The target is the bacterial hydrogenase maturation factor HypA: MHEMAIAQSIIEIVEREARKHNSSGVRKVKVQIGEFSGVVKEALEFSFEIAKSGTVAENAELEIEIVEFKARCKVCGFEINGVDDFNLFCSRCGDPMEIVSGREMRVEYIEIE

The starting binder is a nanobody, numbered sequentially along its chain: QVQLQESGGGVVGPGGSLRLACAFSGRKEGLDRLAWFRQTPGEERDFVAAIYVSSGATSYGDFVEGRFTITRDNAKNTVNLQMNFLKPEDTADYYCAAIYLSPGGIEIIYWGQGTQVTVSS

Here is the predicted structure of the unmutated complex.
Amino acid sequence: MHEMAIAQSIIEIVEREARKHNSSGVRKVKVQIGEFSGVVKEALEFSFEIAKSGTVAENAELEIEIVEFKARCKVCGFEINGVDDFNLFCSRCGDPMEIVSGREMRVEYIEIE
Amino acid sequence: QVQLQESGGGVVGPGGSLRLACAFSGRKEGLDRLAWFRQTPGEERDFVAAIYVSSGATSYGDFVEGRFTITRDNAKNTVNLQMNFLKPEDTADYYCAAIYLSPGGIEIIYWGQGTQVTVSS
């Protein structure tokens, strides 16, 4: 997914929430982006600066939390953290691994003025 | 619409006490909790305490260590922070916050203007 398209989606969410609250402006937008999402933090930051212009979020700071990739074996409970060396099968018992986190792409909170 | 006004800040010696108050006015729909945060220059705001509107449950930052108590006075629409055994490390601007929860799980945060607490040795 292109970082500009993600930034525009974030702005749409922020504008919708700000209107519900009759807000004159937004100070900060906090988003969670999974490590396994393919999103480059700096590119999203740049895209947000462009997308926010002329909106209620024009002066908003974007804060990005990178959520660690985690996978777990459903059978034995073995966990792997981080995207390095991820394997579809548990190294301990050979059964399939399940992704637990790291695919997030969501707005956590916004600060309104 | 939503307004938060802090008061009660000031200067106190180590081991002293202060009581902060926050007058809240605004819509009640969606309001999840009222809270206190604090901030020193150049740092992010630290969570101090919260009181949940529906349950009355309270939560505190680890550094509070039982020294602060958050209470709510529904008749006066205020939330108060009683701070005891103050340390120089507690010196900060203290902010009241109203935190709403949207149906999508997004938190909407309103901040007050802050009140300065200085603990001088």

All structures and binding outcomes here are computed predictions, and none has been checked by experiment.

The first variant combines R27→T in CDR1 with I109→V in CDR3. Binder R27 hydrogen-bonds to and rests against target H21, while binder I109 lies against target Y109 and E111 and pairs its backbone with target I110 and I112. Set against the starting design, the variant is predicted to bind less well, so the start remains the parent, the best design so far. T27 makes no lasting contact, and V109 keeps the backbone bonds but no longer reaches target Y109. Either loss could be responsible.

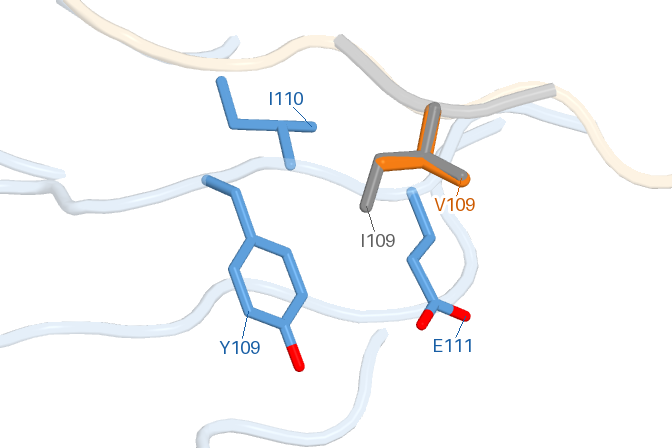
I109→V beside target Y109, I110 and E111, with the old side chain gray, the new one orange and the target's residues blue. Here and below, any dashes link polar atoms that lie close in one sampled model; the description keeps to bonds found in a majority of the models.

Y100→F removes the hydroxyl from a CDR3 ring that leans on H21 in the target's helix. Following this mutation, the binder is expected to hold the target more tightly, and the variant becomes the parent. F100 keeps the same contact. The hydroxyl had no hydrogen bond to the target, so dropping it may spare the cost of taking a polar group out of water.

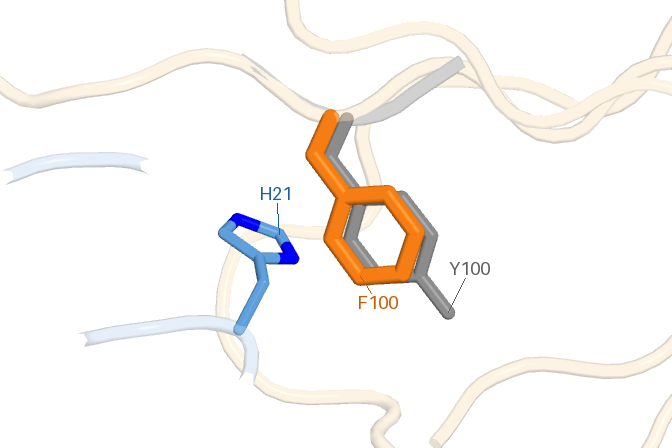
Y100→F next to target H21.

I106→K and I108→Y alter two CDR3 isoleucines. Binder I106 covers target V107, Y109 and I110, and binder I108 nestles among target E17, H21, I110 and I112, between helix and strand. Their predicted effect is to weaken binding greatly, and both are dropped. The variant has no reliable docked position. A charge on a nonpolar patch and a large ring in a confined space are both plausible causes.

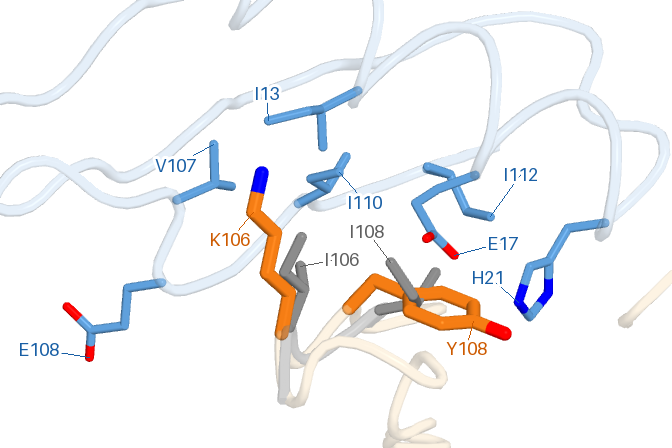
I108→Y and I106→K laid onto the parent's pose, with target I13, E17, H21, V107, E108, I110 and I112.

The next variant pairs S102→T, at a CDR3 serine that only grazes target E17, with I106→P, at the isoleucine over target V107, Y109 and I110. Its modelled binding is far inferior to the parent's, and it is discarded. Its placement is too uncertain to read contacts from. Proline may constrain the loop just before it pairs with the target strand, but its effect is not separated from the threonine's.

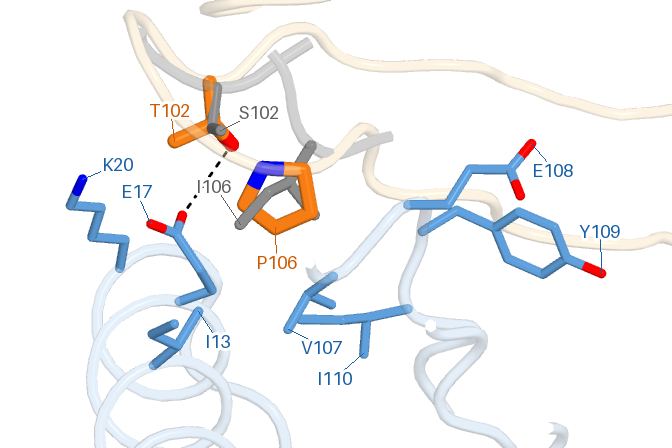
I106→P and S102→T near target I13, E17, K20, V107, E108, Y109 and I110.

R27→F comes with I108→H. In this parent, binder R27 touches target H21 and hydrogen-bonds to the backbone of target K20, and binder I108 fills the space between helix and strand. With these mutations the binder is expected to bind much less tightly, so the parent stays. No dependable complex forms. A flat, polar histidine probably suits the isoleucine's site poorly, though the loss of the arginine may contribute.

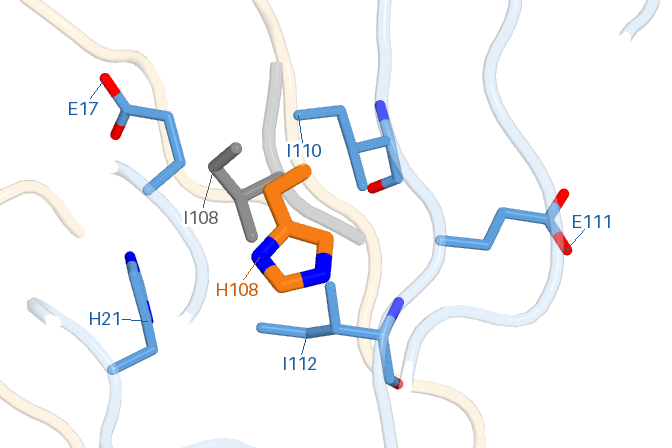
I108→H laid onto the parent's pose, among target E17, H21, I110, E111 and I112.

F100→M exchanges the binder's ring against target H21 for a flexible chain. This sharply weakens predicted binding, and F100 is retained. M100 still touches H21, while binder R27 no longer does. Since the mutation stands alone, it suggests that hydrophobicity is not enough here and that a rigid, flat ring matches the histidine better.

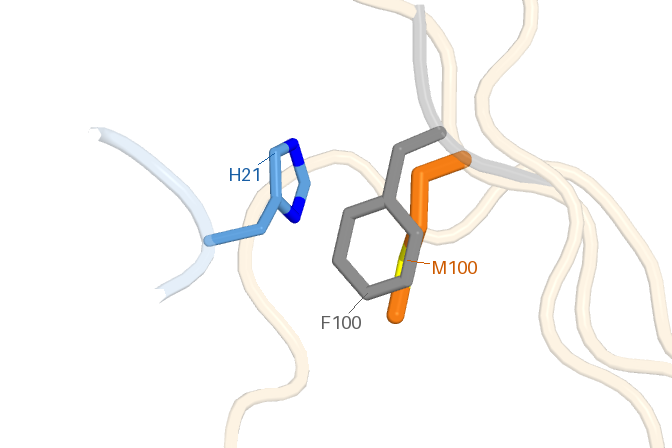
F100→M next to target H21.

I106→N and I109→W replace two binder isoleucines that both touch target Y109, the second also bonding through its backbone to the target strand. Compared with the parent, the variant is predicted to bind far worse and is set aside. It finds no convincing position on the target. Asparagine gives up nonpolar surface and tryptophan adds considerable bulk, and either could upset the pairing.

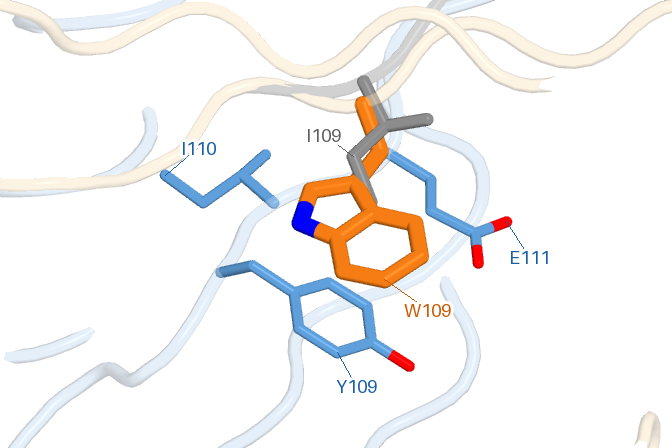
I109→W beside target Y109, I110 and E111.

S54→A changes a CDR2 residue with no lasting target contact, and F100→Y restores the hydroxyl to the ring on target H21. The binder is then expected to bind less tightly, and neither mutation is kept. A54 also stays clear of the target, Y100 still meets H21, and binder R27 loses its contact with that histidine. The result agrees with the earlier direct comparison of the two rings, so the hydroxyl is the likelier cause.

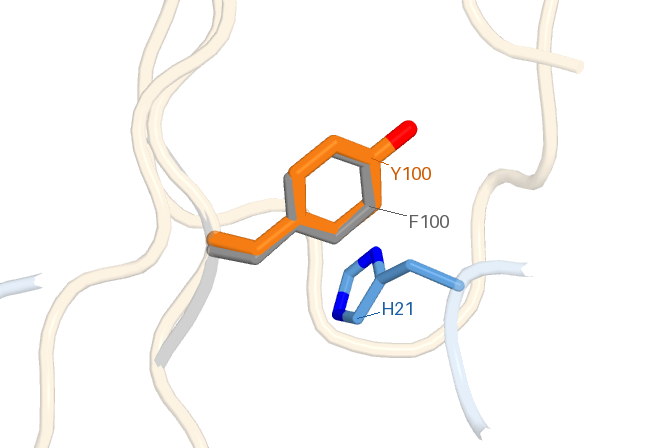
F100→Y next to target H21.

E107→D and Y110→I both lie in CDR3. Binder E107 makes backbone hydrogen bonds with target E108 and I110 and touches target Y109, while binder Y110 hydrogen-bonds to target H21 and rests on H21 and I112. Together they strengthen predicted binding, giving a new parent. D107 preserves the glutamate's contacts. Binder I110 touches only target I112, and binder R27 also slips off H21. The contacts do not explain the gain. Isoleucine's preference for strands might help, but neither mutation is tested alone.

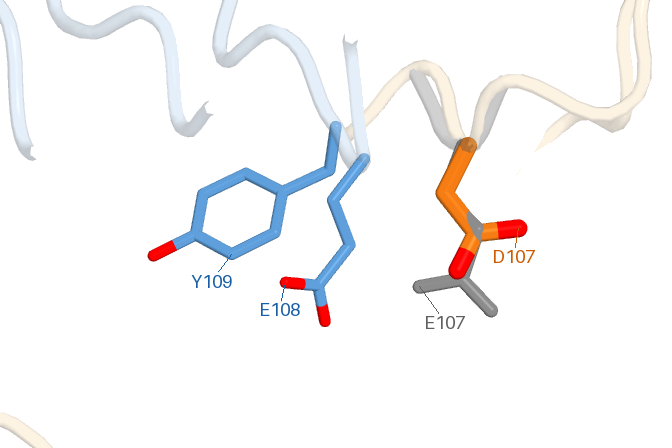
E107→D beside target E108 and Y109.

F100→Q and I106→M change the binder's ring on target H21 and its isoleucine on target V107, Y109 and I110. Against the new parent, computed binding is far inferior, and the pair is rejected. Q100 hydrogen-bonds to H21 in place of the ring contact. M106 reaches target I13 and E17 and keeps V107 and Y109, but leaves I110. The new contacts apparently fail to make up for the close fit of one or both original side chains.

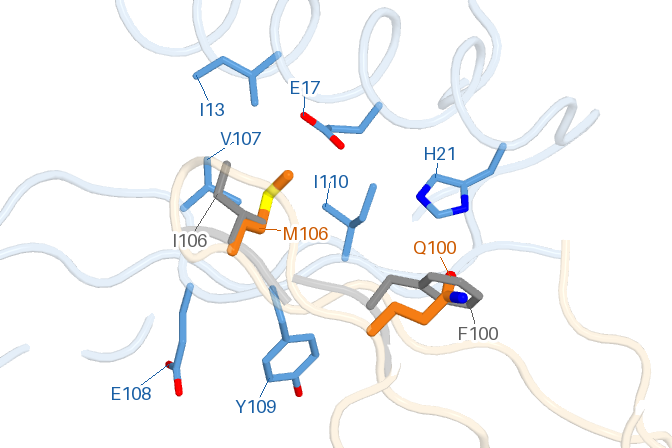
I106→M and F100→Q with target I13, E17, H21, V107, E108, Y109 and I110.

I108→E and I109→L act on the middle of the binder's paired strand, where one side chain faces target E17, H21, I110 and I112 and the other target Y109 and E111. Following them, the binder is predicted to bind much more weakly, and the parent is unchanged. No trustworthy pose emerges. The glutamate would put a negative charge among nonpolar groups and near target E17, which makes it the stronger suspect, although leucine may add to the loss.

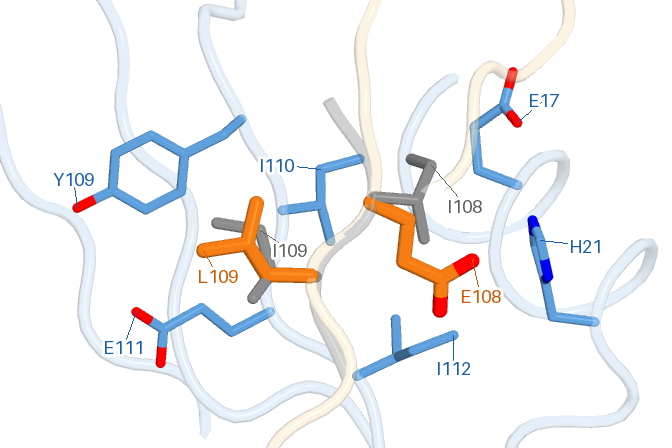
I108→E and I109→L laid onto the parent's pose, with target E17, H21, Y109, I110, E111 and I112.

I108→N, on its own, puts a polar side chain of similar size into the binder position between the target's helix and strand. Its effect is a large drop in predicted binding, so I108 stays. Once more the binder cannot be placed with confidence. This mutation alone is enough to undo the modelled interface, probably because an amide cannot replace the hydrophobic contact with target I110 and I112.

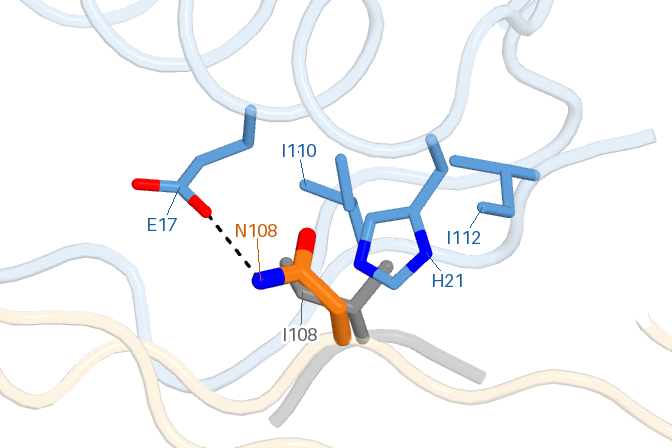
I108→N among target E17, H21, I110 and I112.

R27→S and K28→I remove two positive charges from CDR1, where neither residue has a persistent target contact in the current parent. The variant's predicted binding is superior, and it becomes the parent. S27 and I28 make no persistent contact either, so the contacts offer no explanation. An indirect effect on loop shape or charge is possible.

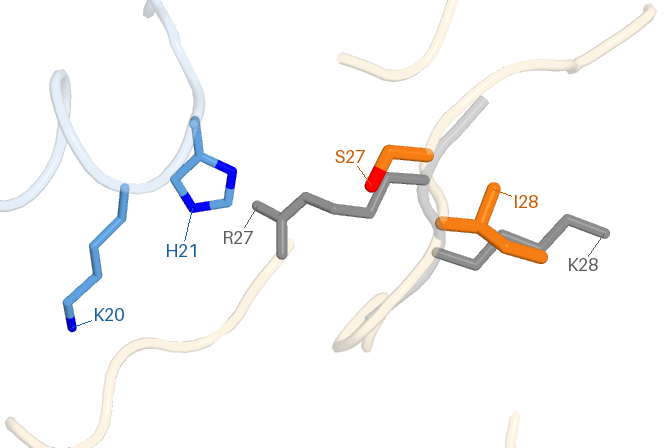
R27→S and K28→I near target K20 and H21.

S102→T returns, now with D107→L. Binder S102 brushes target E17, and binder D107 touches target Y109 while bonding through its backbone to target E108 and I110. After these mutations the binder is expected to bind less tightly, and they are not carried forward. T102 sits more fully against E17 and L107 keeps the aspartate's contacts, but binder Q1 loses a hydrogen bond to the backbone of target E113. That may reflect a small shift in the binder's seating, with no clear link to either mutation.

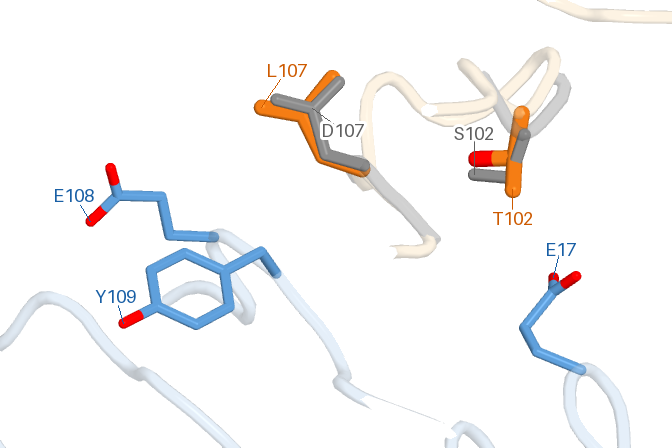
D107→L and S102→T with target E17, E108 and Y109.

F100→L and I109→Y replace the binder's ring on target H21 and its isoleucine against target Y109 and E111. They weaken modelled binding greatly, and the parent stands. L100 hardly reaches H21. Binder Y109 keeps the isoleucine's contacts and backbone bonds, but binder I106 loses touch with target I110. The poor cover of H21 fits the apparent need for a ring at position 100, though the tyrosine may share the blame.

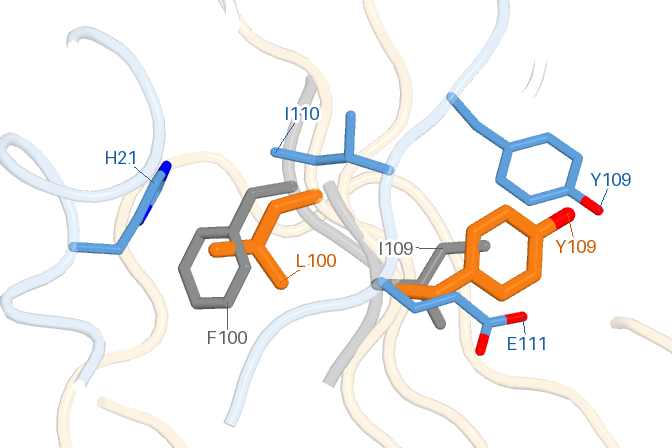
I109→Y and F100→L with target H21, Y109, I110 and E111.

F100→Y is combined with I106→P, again changing the binder residues on target H21 and on target V107, Y109 and I110. Measured against the parent by prediction, binding is far inferior, and both are discarded. Y100 stays on H21, P106 keeps the isoleucine's partners and adds target I13 and E17, and binder Q1 loses its bond to target E113. Tyrosine has already compared unfavorably here, and proline may add backbone strain that the extra contacts do not offset.

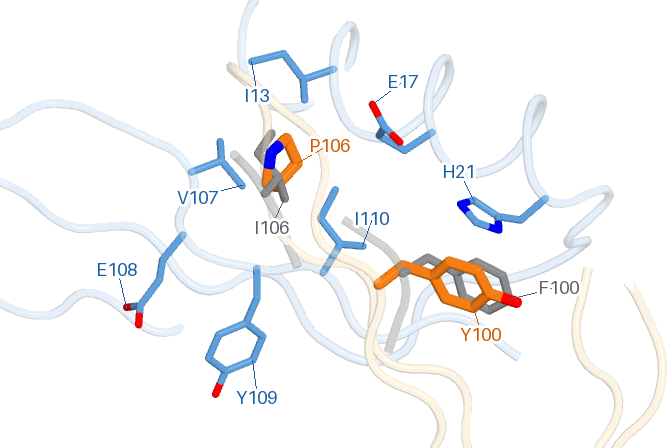
I106→P and F100→Y with target I13, E17, H21, V107, E108, Y109 and I110.

S102→N accompanies I109→Y, changing the binder serine that skims target E17 and the isoleucine beside target Y109 and E111. The resulting binder is predicted to bind far less tightly and is not kept. It has no well-defined pose. Every variant with a large aromatic at binder position 109 fares badly, which hints at a poor fit, but each also carries a second mutation.

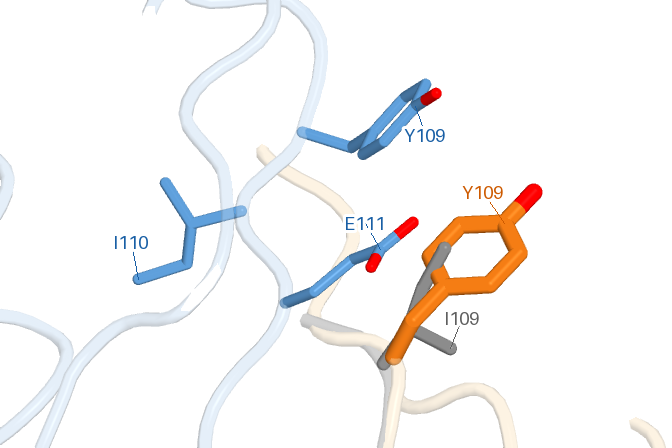
I109→Y beside target Y109, I110 and E111.

The best design carries R27→S, K28→I, Y100→F, E107→D and Y110→I. It has a confidently modelled interface and is predicted to bind far better than the start.

Its sequence is: QVQLQESGGGVVGPGGSLRLACAFSGSIEGLDRLAWFRQTPGEERDFVAAIYVSSGATSYGDFVEGRFTITRDNAKNTVNLQMNFLKPEDTADYYCAAIFLSPGGIDIIIWGQGTQVTVSS

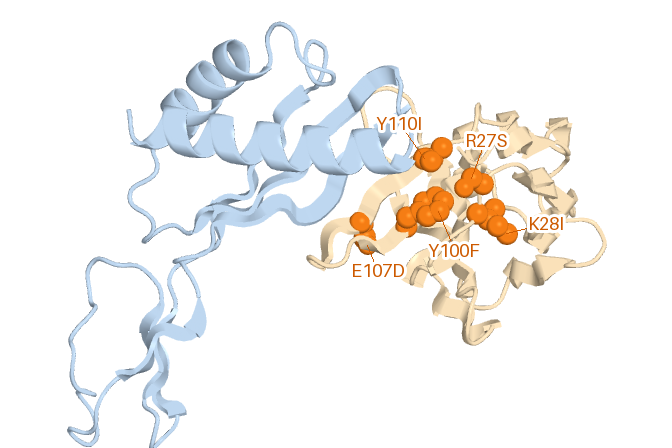
The whole final complex, with the target pale blue, the binder pale orange and side chains that differ from the start as orange spheres.

For this site on HypA, the predictions favor a CDR3 that pairs as a strand with the target, with the backbones of binder residues 107 and 109 bonding to target E108, I110 and I112. The clearest side-chain preferences are isoleucine at binder 108, between the target's helix and strand, and phenylalanine at binder 100, against target H21. Isoleucine is also favored at binder 106, over target V107, Y109 and I110, and at binder 109, against target Y109 and E111, although neither position is varied alone. Binder D107 with I110, and S27 with I28, are supported only as pairs. In the framework, binder W111 rests on and hydrogen-bonds to target E111, and binder Q1 bonds to the backbone of target H21 and E113. Binder E44 and R45 sit near the like-charged target E63 and R27, and whether relieving this would help is untested.

The predictions argue against polar, charged or aromatic residues at binder 108, and against a hydroxyl or a non-aromatic side chain at 100. Less firmly, they disfavor proline or polar residues at 106 and bulky rings at 109. They favor keeping the close nonpolar fit along the paired strand over adding contacts, since the variants that gain new ones are all predicted to bind worse.